# Fitting an antibody to the helical face of an ABM domain

How does a binder cover a surface where greasy side chains sit among charged and polar ones? Burying nonpolar surface is usually favorable, but a polar group stripped of its water needs a new partner. This site, on an ABM domain-containing protein from Sphingomonadales, poses that problem with helices bearing valine, alanine and phenylalanine alongside histidine, aspartate, arginine and glutamine. All structures and binding outcomes here are computed predictions, not laboratory measurements.

Target sequence: MAKIVISAQIDLDPAQREEALKKGKVHIDAALAQPGCIAYDWSADGNDPARVNVFEEWESEEALAAHFAGQAYAGMRDHIGTFGLTNAVSRKYRVDAEGPVYNAEGVATEAFD

Starting antibody Fv: VH: QVQLQESGPGLVKPSETLSLTCTVSGFSINLYDIHWVRQAPGKGLEWLGVILLTGITNYNTPFTSRLTISVDTSKNQFSLKLSSVTAADTAVYYCARSNNTAFDHWGQGTLVTVSS VL: EIVLTQSPDFQSVTPKEKVTITCRASQSVLNLLHWYQQKPDQSPKLLIKHASTLESGIPSRFSGSGSGTDFTLTINSLEAEDAATYYCQQGLDAPDTFGQGTKLEIK

Modelled complex:
């Protein structure tokens, strides 16, 4: 099954963003413990004080479906909703190829093998 | 004021389908997940499953072939159907709302007895 | 499935005493452990959420502690109305599971 990557942007009350991320760690750890979770990264944006950037990587559609039916997802959803949530935009990508950005010579390349 | 209330027949015959309704008020049903939990007489609590605010359901493994949880948003109602019941399904059935994984509000419960 | 084991199963207690109930998880549940009180013929009532946060409207004599696998519910200066069965519940992973319960009776 194809790997899934998710990119999301969430806007919270700027005054509460730090606490939201700190107290949200329990849900991040819960998601990372789920079978097939490769990455589950929630990061404060360095330029926009309201913005949280989210990156997720899942081994398969089945792993992602289990996440969306599970408590880590539901818990984080409930948690974030209490910190002045004003916007949430997300996209998912089905991966057909992946590879390193830098080849063996250390040169950046757009080519996949 | 947040309220959940279970209703349905108190007596169900073996092999038939148990059908219950949870009517909710005081909160928006599209913002919360609703769980079903049961308790056999004199026994502990057993989680049956959940319907998420998105409509996705997740059922406890022993019940996956017999259990259906659904929602009717126009009536502020959730439904539980459990098919092919036996005496082992005699219990008090609760619906409960979750918030950040805790069950913060419960219905009063309704006893269902499975008897021939 | 995450198994929660409570101790003790039953305790007969005197008013104004301190009562401690434990819950041990078969694997870490982080802080996603919640405590409920259930009186006879009533539905469960949430007391403590996320291991240690007191639910609104619950008397301050109730407190919770622990993380990972070992959790404790404490009732300081027990009152007669605290006679009930107490359950822990984990919310880390489906299926949600409960401890077997601890029944407190008043002497």
């Amino acid at each position: 099954m194809a790997k899934i990557v998710i990119s999301a942007q969430i806007d919270l009350d700027p005054a509460q963003r730090e606490e939201a991320l700190k107290k949200g760690k329990v849900h991040i750890d819960a998601a990372l413990a789920q079978p097939g979770c490769i990455a589950y990264d929630w990061s404060a944006d360095g330029n926009d004080p309201a913005r949280v950037n989210v990156f997720e990587e899942w081994e398969s559609e089945e792993a992602l479906a289990a996440h969306f039916a599970g408590q880590a997802y539901a818990g984080m959803r409930d948690h974030i909703g209490t910190f002045g949530l004003t916007n949430a935009v997300s996209r998912k990508y089905r991966v057909d190829a992946e590879g390193p950005v830098y080849n063996a010579e250390g040169v950046a390349t757009e080519a996949f093998d | 004021q947040v309220q959940l209330q279970e209703s349905g027949p108190g007596l169900v015959k073996p092999s038939e389908t148990l059908s219950l309704t949870c009517t909710v008020s005081g909160f928006s049903i599209n913002l919360y997940d609703i769980h079903w939990v049961r308790q056999a007489p004199g026994k502990g609590l057993e989680w049956l499953g959940v319907i998420l605010l998105t409509g996705i359901t997740n059922y406890n493994t022993p019940f996956t072939s017999r259990l259906t949880i659904s929602v009717d948003t126009s009536k502020n109602q959730f439904s539980l159907k459990l098919s092919s019941v036996t005496a082992a399904d005699t219990a008090v059935y609760y619906c409960a709302r979750s918030n950040n994984t805790a069950f913060d509000h419960w219905g009063q419960g309704t006893l269902v007895t499975v008897s021939s | 499935e995450i198994v929660l084991t409570q101790s003790p199963d039953f305790q007969s207690v005197t008013p104004k005493e301190k009562v401690t109930i434990t819950c041990r998880a078969s694997q870490s549940v982080l802080n996603l452990l919640h405590w409920y009180q259930q009186k006879p013929d009533q539905s469960p009532k949430l007391l403590i959420k996320h291991a240690s946060t007191l639910e609104s409207g619950i008397p301050s004599r109730f407190s919770g502690s622990g993380s990972g696998t070992d959790f404790t519910l404490t009732i300081n200066s027990l009152e007669a109305e605290d006679a009930a069965t107490y359950y822990c519940q984990q919310g880390l992973d489906a299926p949600d599971t409960f401890g077997q319960g601890t029944k407190l009776e008043i002497k």

Binder residues are labelled HC for the heavy chain or LC for the light chain, and residues without a chain label belong to the target. Numbering runs sequentially along each chain and follows no antibody scheme.

At the start, HC D33 forms a salt bridge with target R77 while lying near the like charge of D78. HC L53 rests against R77, HC L52 against A69, and HC I56 against F68 and A69. LC L30, LC N31, LC L32 and LC L92 together cover the patch of V26, D29 and A30. Hydrogen bonds come from HC N58, HC N100 and LC D96. Each candidate is built on the running best, initially this design, and compared with it.

## Polar contacts at A69 and Q71

Q: HC N58G/LC D96A would impair predicted recognition of the target. True?

A: True, predicted recognition is severely impaired. HC N58, in CDR-H2, lies against A69 and hydrogen bonds to its backbone, while LC D96, in CDR-L3, hydrogen bonds to Q71. Glycine and alanine cannot supply those side-chain bonds, and the candidate has no reliable modelled position on the target. Either mutation, or both, could be responsible.

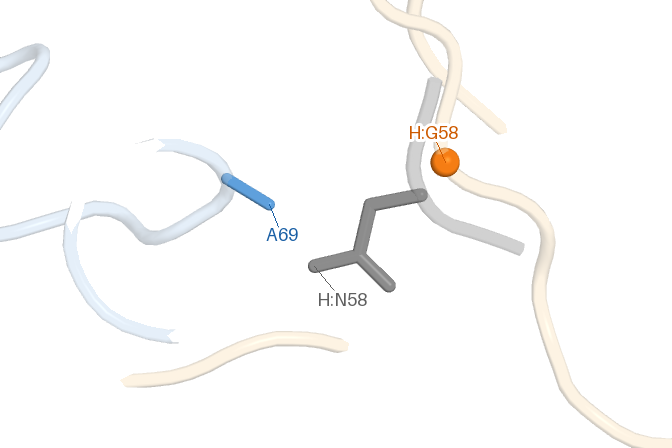
HC N58G beside target A69, with the old side chain gray, the new one orange and the target's residues blue. In every panel, a dashed line is a polar contact in that particular model; the discussion ignores those that don't recur across predictions.

## CDR-H3 and the histidine pair

Q: Is the HC N99G variant predicted to be a stronger binder?

A: No, it is predicted to be far weaker. HC N99 only grazes D78, yet with glycine no convincing complex emerges. So small a contact hardly explains the loss. The asparagine may support the shape of CDR-H3, or glycine may make the loop too flexible.

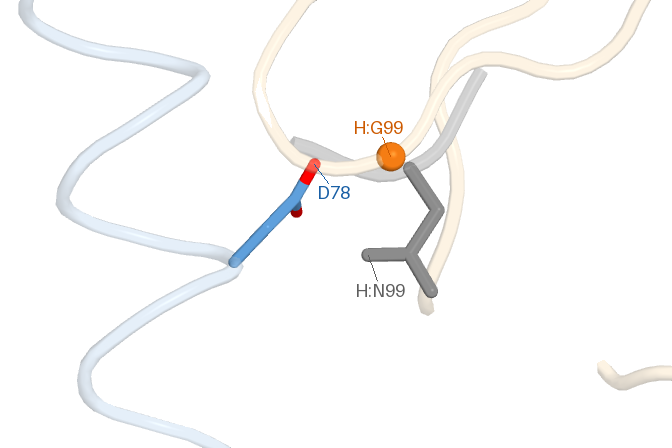
HC N99G next to target D78.

Q: Is HC N100E a gain-of-affinity mutation in the model?

A: Yes, predicted affinity improves, and this becomes the running best. The asparagine hydrogen bonds to H27 and makes a backbone hydrogen bond with D78. Glutamate keeps both, adds a hydrogen bond to H79, and fits against all three residues. Its extra length probably brings both histidines within reach, and a carboxylate is a good acceptor for their ring NH groups.

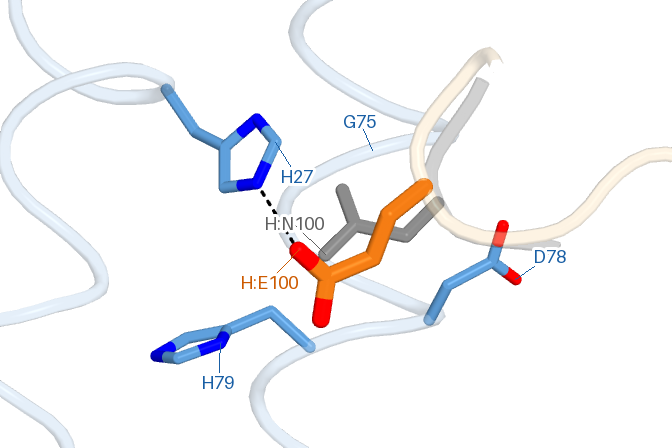
HC N100E among target H27, G75, D78 and H79.

Q: How does HC E100H look for binding?

A: Poor; predicted binding deteriorates sharply. Where glutamate engages H27, D78 and H79, histidine yields no dependable bound structure. A bulky, mostly neutral ring presumably cannot stand in for a flexible acid beside two other histidines.

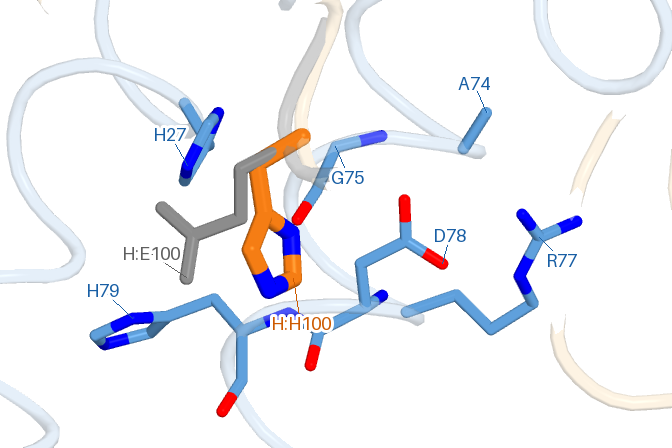
HC E100H laid onto the earlier design's pose, with target H27, A74, G75, R77, D78 and H79.

## The light chain over Q71 and V26

Q: Is the LC D96T variant expected to be worse at binding the target than the running best?

A: No, it is predicted to be better, and LC D96T is carried forward with HC N100E. Aspartate hydrogen bonds to Q71, whereas threonine merely brushes it, so the contacts alone do not explain the gain. One possibility is that partly burying a charge costs more than the hydrogen bond repays.

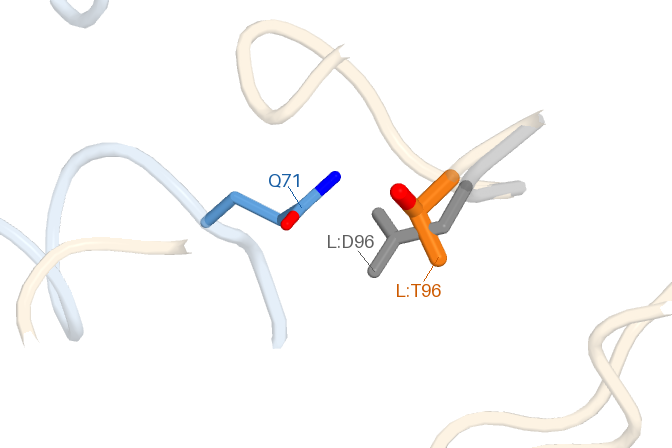
LC D96T beside target Q71.

Q: Would the LC G91N variant be a stronger or a weaker candidate for binding the target?

A: Neither; it seems equivalent in the prediction and is not kept. This CDR-L3 glycine scarcely reaches Q71, while asparagine sits against it and forms a hydrogen bond. HC E100 also gains contact with H27 and G75, but the backbone hydrogen bond between LC D93 and Q71 disappears. The candidate may simply trade one bond for another.

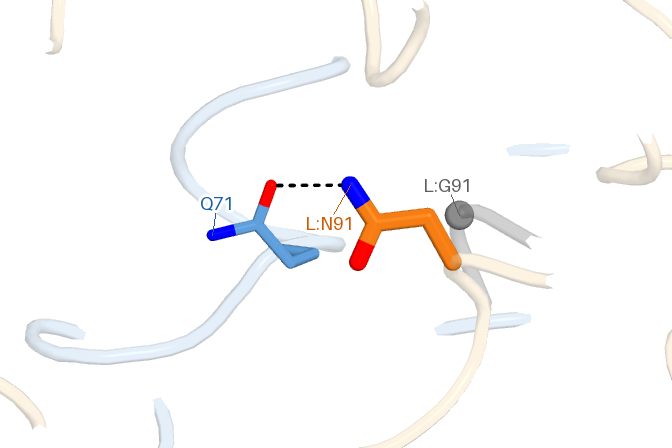
LC G91N beside target Q71.

Q: LC L30I/LC G91Y would impair predicted recognition of the target. True?

A: True, and the predicted loss is large. LC L30, in CDR-L1, spans V26, D29 and A30, but isoleucine, which branches nearer the backbone, retains only D29. The tyrosine presses against Q71, while the LC D93 backbone bond to Q71 and the HC I56 contact with F68 are lost. This candidate alone cannot divide the blame between its mutations.

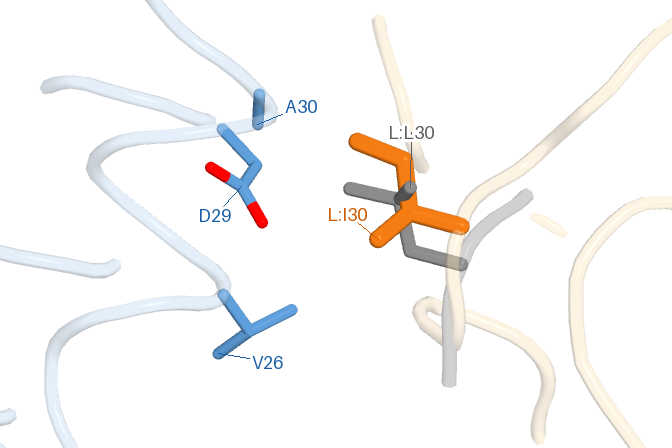
LC L30I with target V26, D29 and A30.

Q: Is the LC A94Y variant a stronger binder in the model?

A: No, it is predicted to bind about as well, so alanine stays. In CDR-L3, tyrosine turns a glancing contact with Q71 into packing against G70 and Q71. However, HC I56 loses F68 and A69, and LC L30 loses V26. The local gain appears to be offset across the interface.

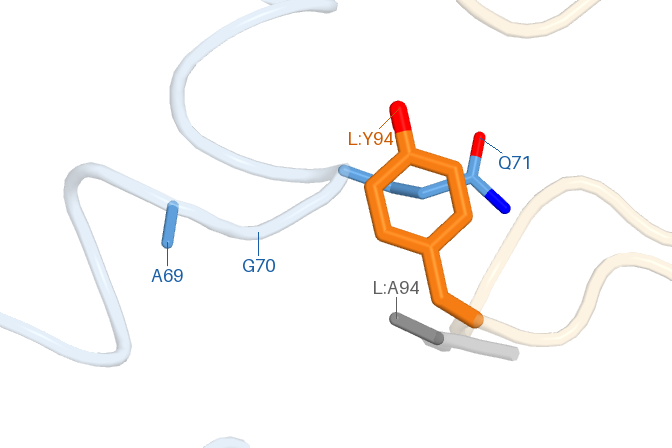
LC A94Y with target A69, G70 and Q71.

Q: Is LC L32Y predicted to be a gain-of-affinity mutation?

A: No, it greatly reduces predicted affinity. This CDR-L1 leucine rests on V26, a natural pairing of aliphatic side chains. With tyrosine, the antibody cannot be placed with confidence. The longer, rigid ring and its hydroxyl may not fit the space that leucine fills.

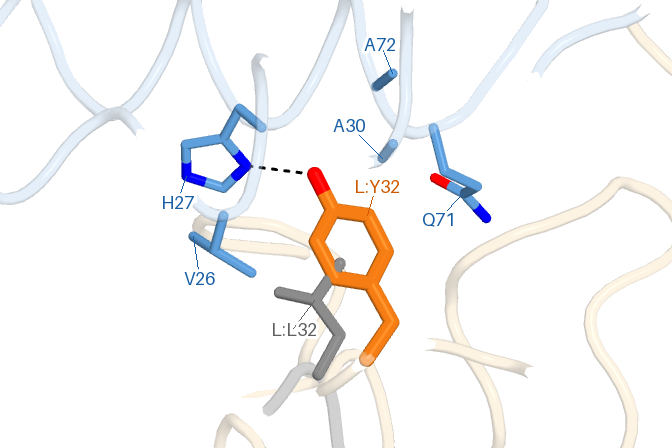
LC L32Y with target V26, H27, A30, Q71 and A72.

## The two CDR3 loops

Q: How does HC E100D look for binding?

A: Poor; computed binding falls a long way. Aspartate keeps the hydrogen bond to H27 and the backbone bond with D78, but gives up the bond to H79 and the packing against D78 and H79. Since the charge is the same and the side chain is one methylene shorter, reach is the likely problem.

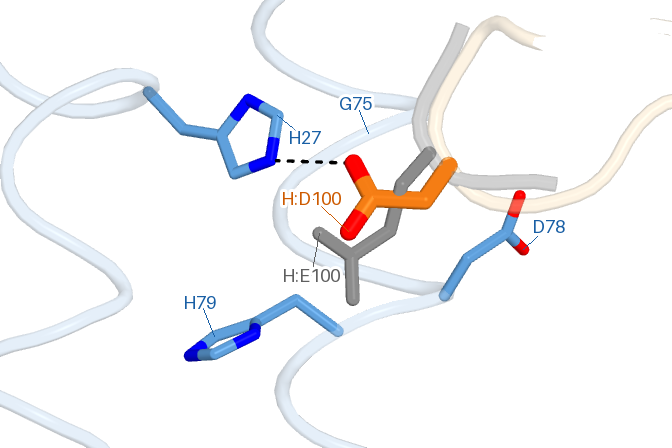
HC E100D among target H27, G75, D78 and H79.

Q: Is LC G91Y alone expected to be worse at binding the target than the running best?

A: Yes, it is predicted to be worse. Tyrosine adds packing on Q71, but LC D93 again loses its backbone bond there, and HC I56 loses F68. Unlike asparagine, tyrosine offers no replacement hydrogen bond, which may explain the difference. The drop is smaller than for LC L30I/LC G91Y, suggesting that the isoleucine does harm of its own in that pair.

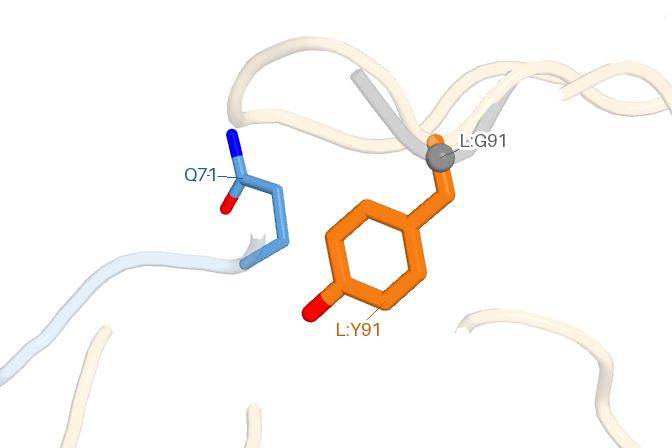
LC G91Y beside target Q71.

## Side chains facing V26 and R77

Q: Would the LC N31D variant be a stronger or a weaker candidate for binding?

A: Neither; the prediction is about level, and the mutation is not adopted. In the running best, this CDR-L1 asparagine only skims V26, and aspartate does the same. The position probably sees enough water to tolerate a charge.

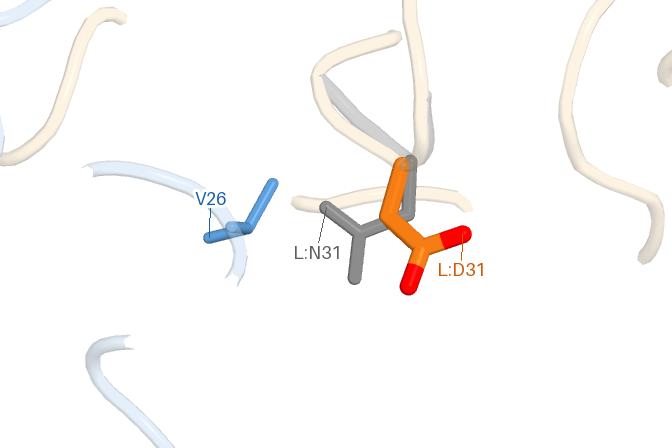
LC N31D near target V26.

Q: HC L53I/LC N31S would impair predicted recognition of the target. True?

A: Not true; predicted recognition improves, and both mutations join the running best. In CDR-H2, isoleucine lies against R77 as leucine does, a reasonable match because arginine has a nonpolar stem. Serine, like asparagine, hardly meets V26. HC E100 regains packing against H27, but that contact also appears in level and weaker candidates. The contacts therefore leave the gain unexplained, and neither mutation can claim it alone.

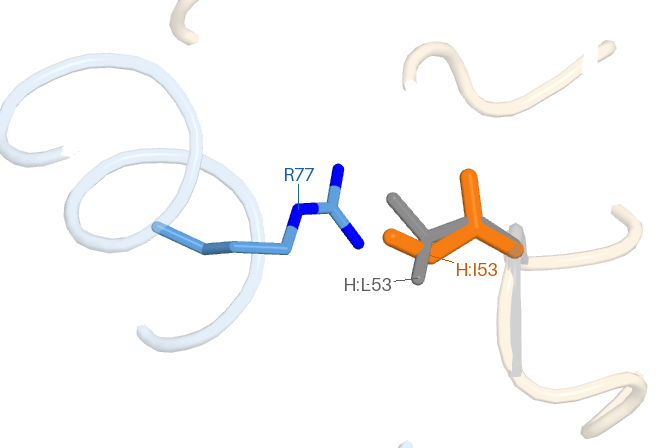
HC L53I beside target R77.

## Along the helix from H79 to Q71

Q: Built on this running best, is the HC E100D variant predicted to be a stronger binder?

A: No, it is predicted to be weaker. Here glutamate has no hydrogen bond to H79, though it still fits against H27, D78 and H79. Aspartate preserves the bonds with H27 and D78 but loses that packing. This suggests that glutamate's length matters for close fit as well as for hydrogen bonding.

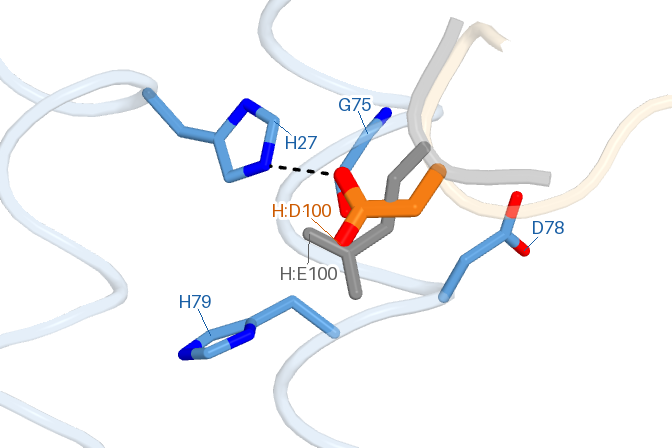
HC E100D with target H27, G75, D78 and H79.

Q: With HC L53I/LC N31S in place, is LC A94Y a gain-of-affinity mutation in the model?

A: No, predicted affinity is essentially unchanged, and alanine remains. Tyrosine again covers G70 and Q71, where alanine only grazes Q71. Meanwhile HC I56 loses A69, HC N58 loses its bond to the A69 backbone, and LC L30 loses V26. The large side chain seems to redistribute contact without a net benefit.

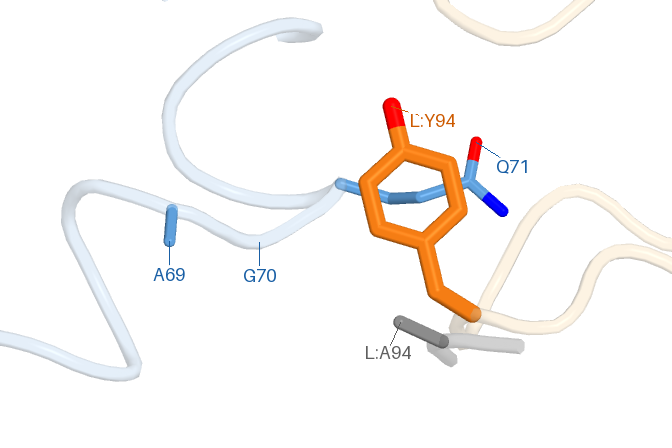
LC A94Y near target A69, G70 and Q71.

Q: How does LC G91N/LC T96I look for binding?

A: Unremarkable, with predicted binding about the same, so neither mutation is kept. Both positions move from faint contact to packing against Q71, and the asparagine adds a hydrogen bond. The LC D93 backbone bond is again lost, consistent with an even exchange around Q71.

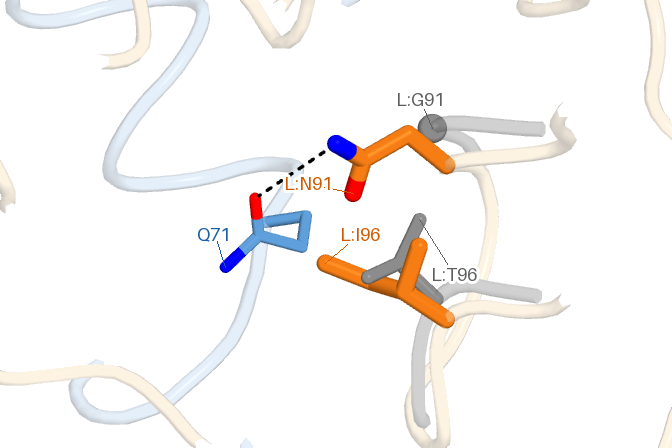
LC G91N/LC T96I around target Q71.

Q: Is the LC G91Q variant expected to be worse at binding the target than the running best?

A: Yes, its predicted binding is worse. Glutamine makes fuller contact with Q71 than glycine but forms no hydrogen bond to it, while LC D93 loses its backbone bond and LC L30 loses V26. Every replacement tried for LC G91 costs that backbone bond, and only asparagine appears to compensate.

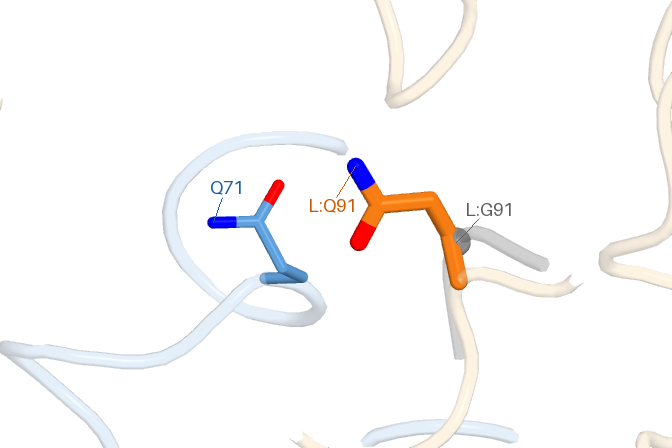
LC G91Q beside target Q71.

## The interface as a whole

The overall best design carries HC L53I/HC N100E/LC N31S/LC D96T. It is predicted to bind far better than the start, and its interface is modelled with confidence.

Its sequence: VH: QVQLQESGPGLVKPSETLSLTCTVSGFSINLYDIHWVRQAPGKGLEWLGVILITGITNYNTPFTSRLTISVDTSKNQFSLKLSSVTAADTAVYYCARSNETAFDHWGQGTLVTVSS VL: EIVLTQSPDFQSVTPKEKVTITCRASQSVLSLLHWYQQKPDQSPKLLIKHASTLESGIPSRFSGSGSGTDFTLTINSLEAEDAATYYCQQGLDAPTTFGQGTKLEIK

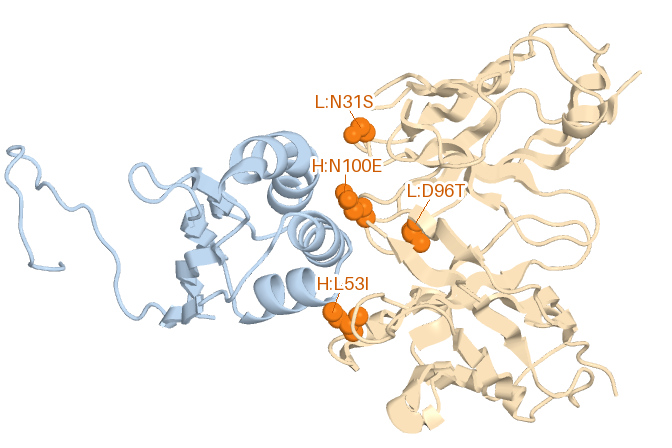
The whole final complex, with the target pale blue, the binder pale orange and the side chains that differ from the start as orange spheres.

The predictions favor glutamate at HC 100, long enough to hydrogen bond to H27 while fitting against D78 and H79. Asparagine, aspartate and histidine all do less well. Around it, the favored design keeps HC N99, the salt bridge from HC D33 to R77, and the bond from HC N58 to the A69 backbone.

Aliphatic side chains supply the remaining packing: HC L52 and HC I56 over the F68 and A69 patch, HC I53 on R77, and leucines at LC 30, LC 32 and LC 92 over the V26 and A30 patch. Serine at LC 31 and isoleucine at HC 53 are supported only as a pair. Near Q71, the predictions favor neutral threonine over aspartate at LC 96, while glycine at LC 91 preserves the LC D93 backbone bond and asparagine does about as well.

The predictions argue against glycine at HC 99, tyrosine at LC 32, tyrosine or glutamine at LC 91, the HC N58G/LC D96A pair, and probably isoleucine at LC 30. Extra bulk against Q71 brings no predicted gain in these candidates, so weigh each new contact against those it displaces.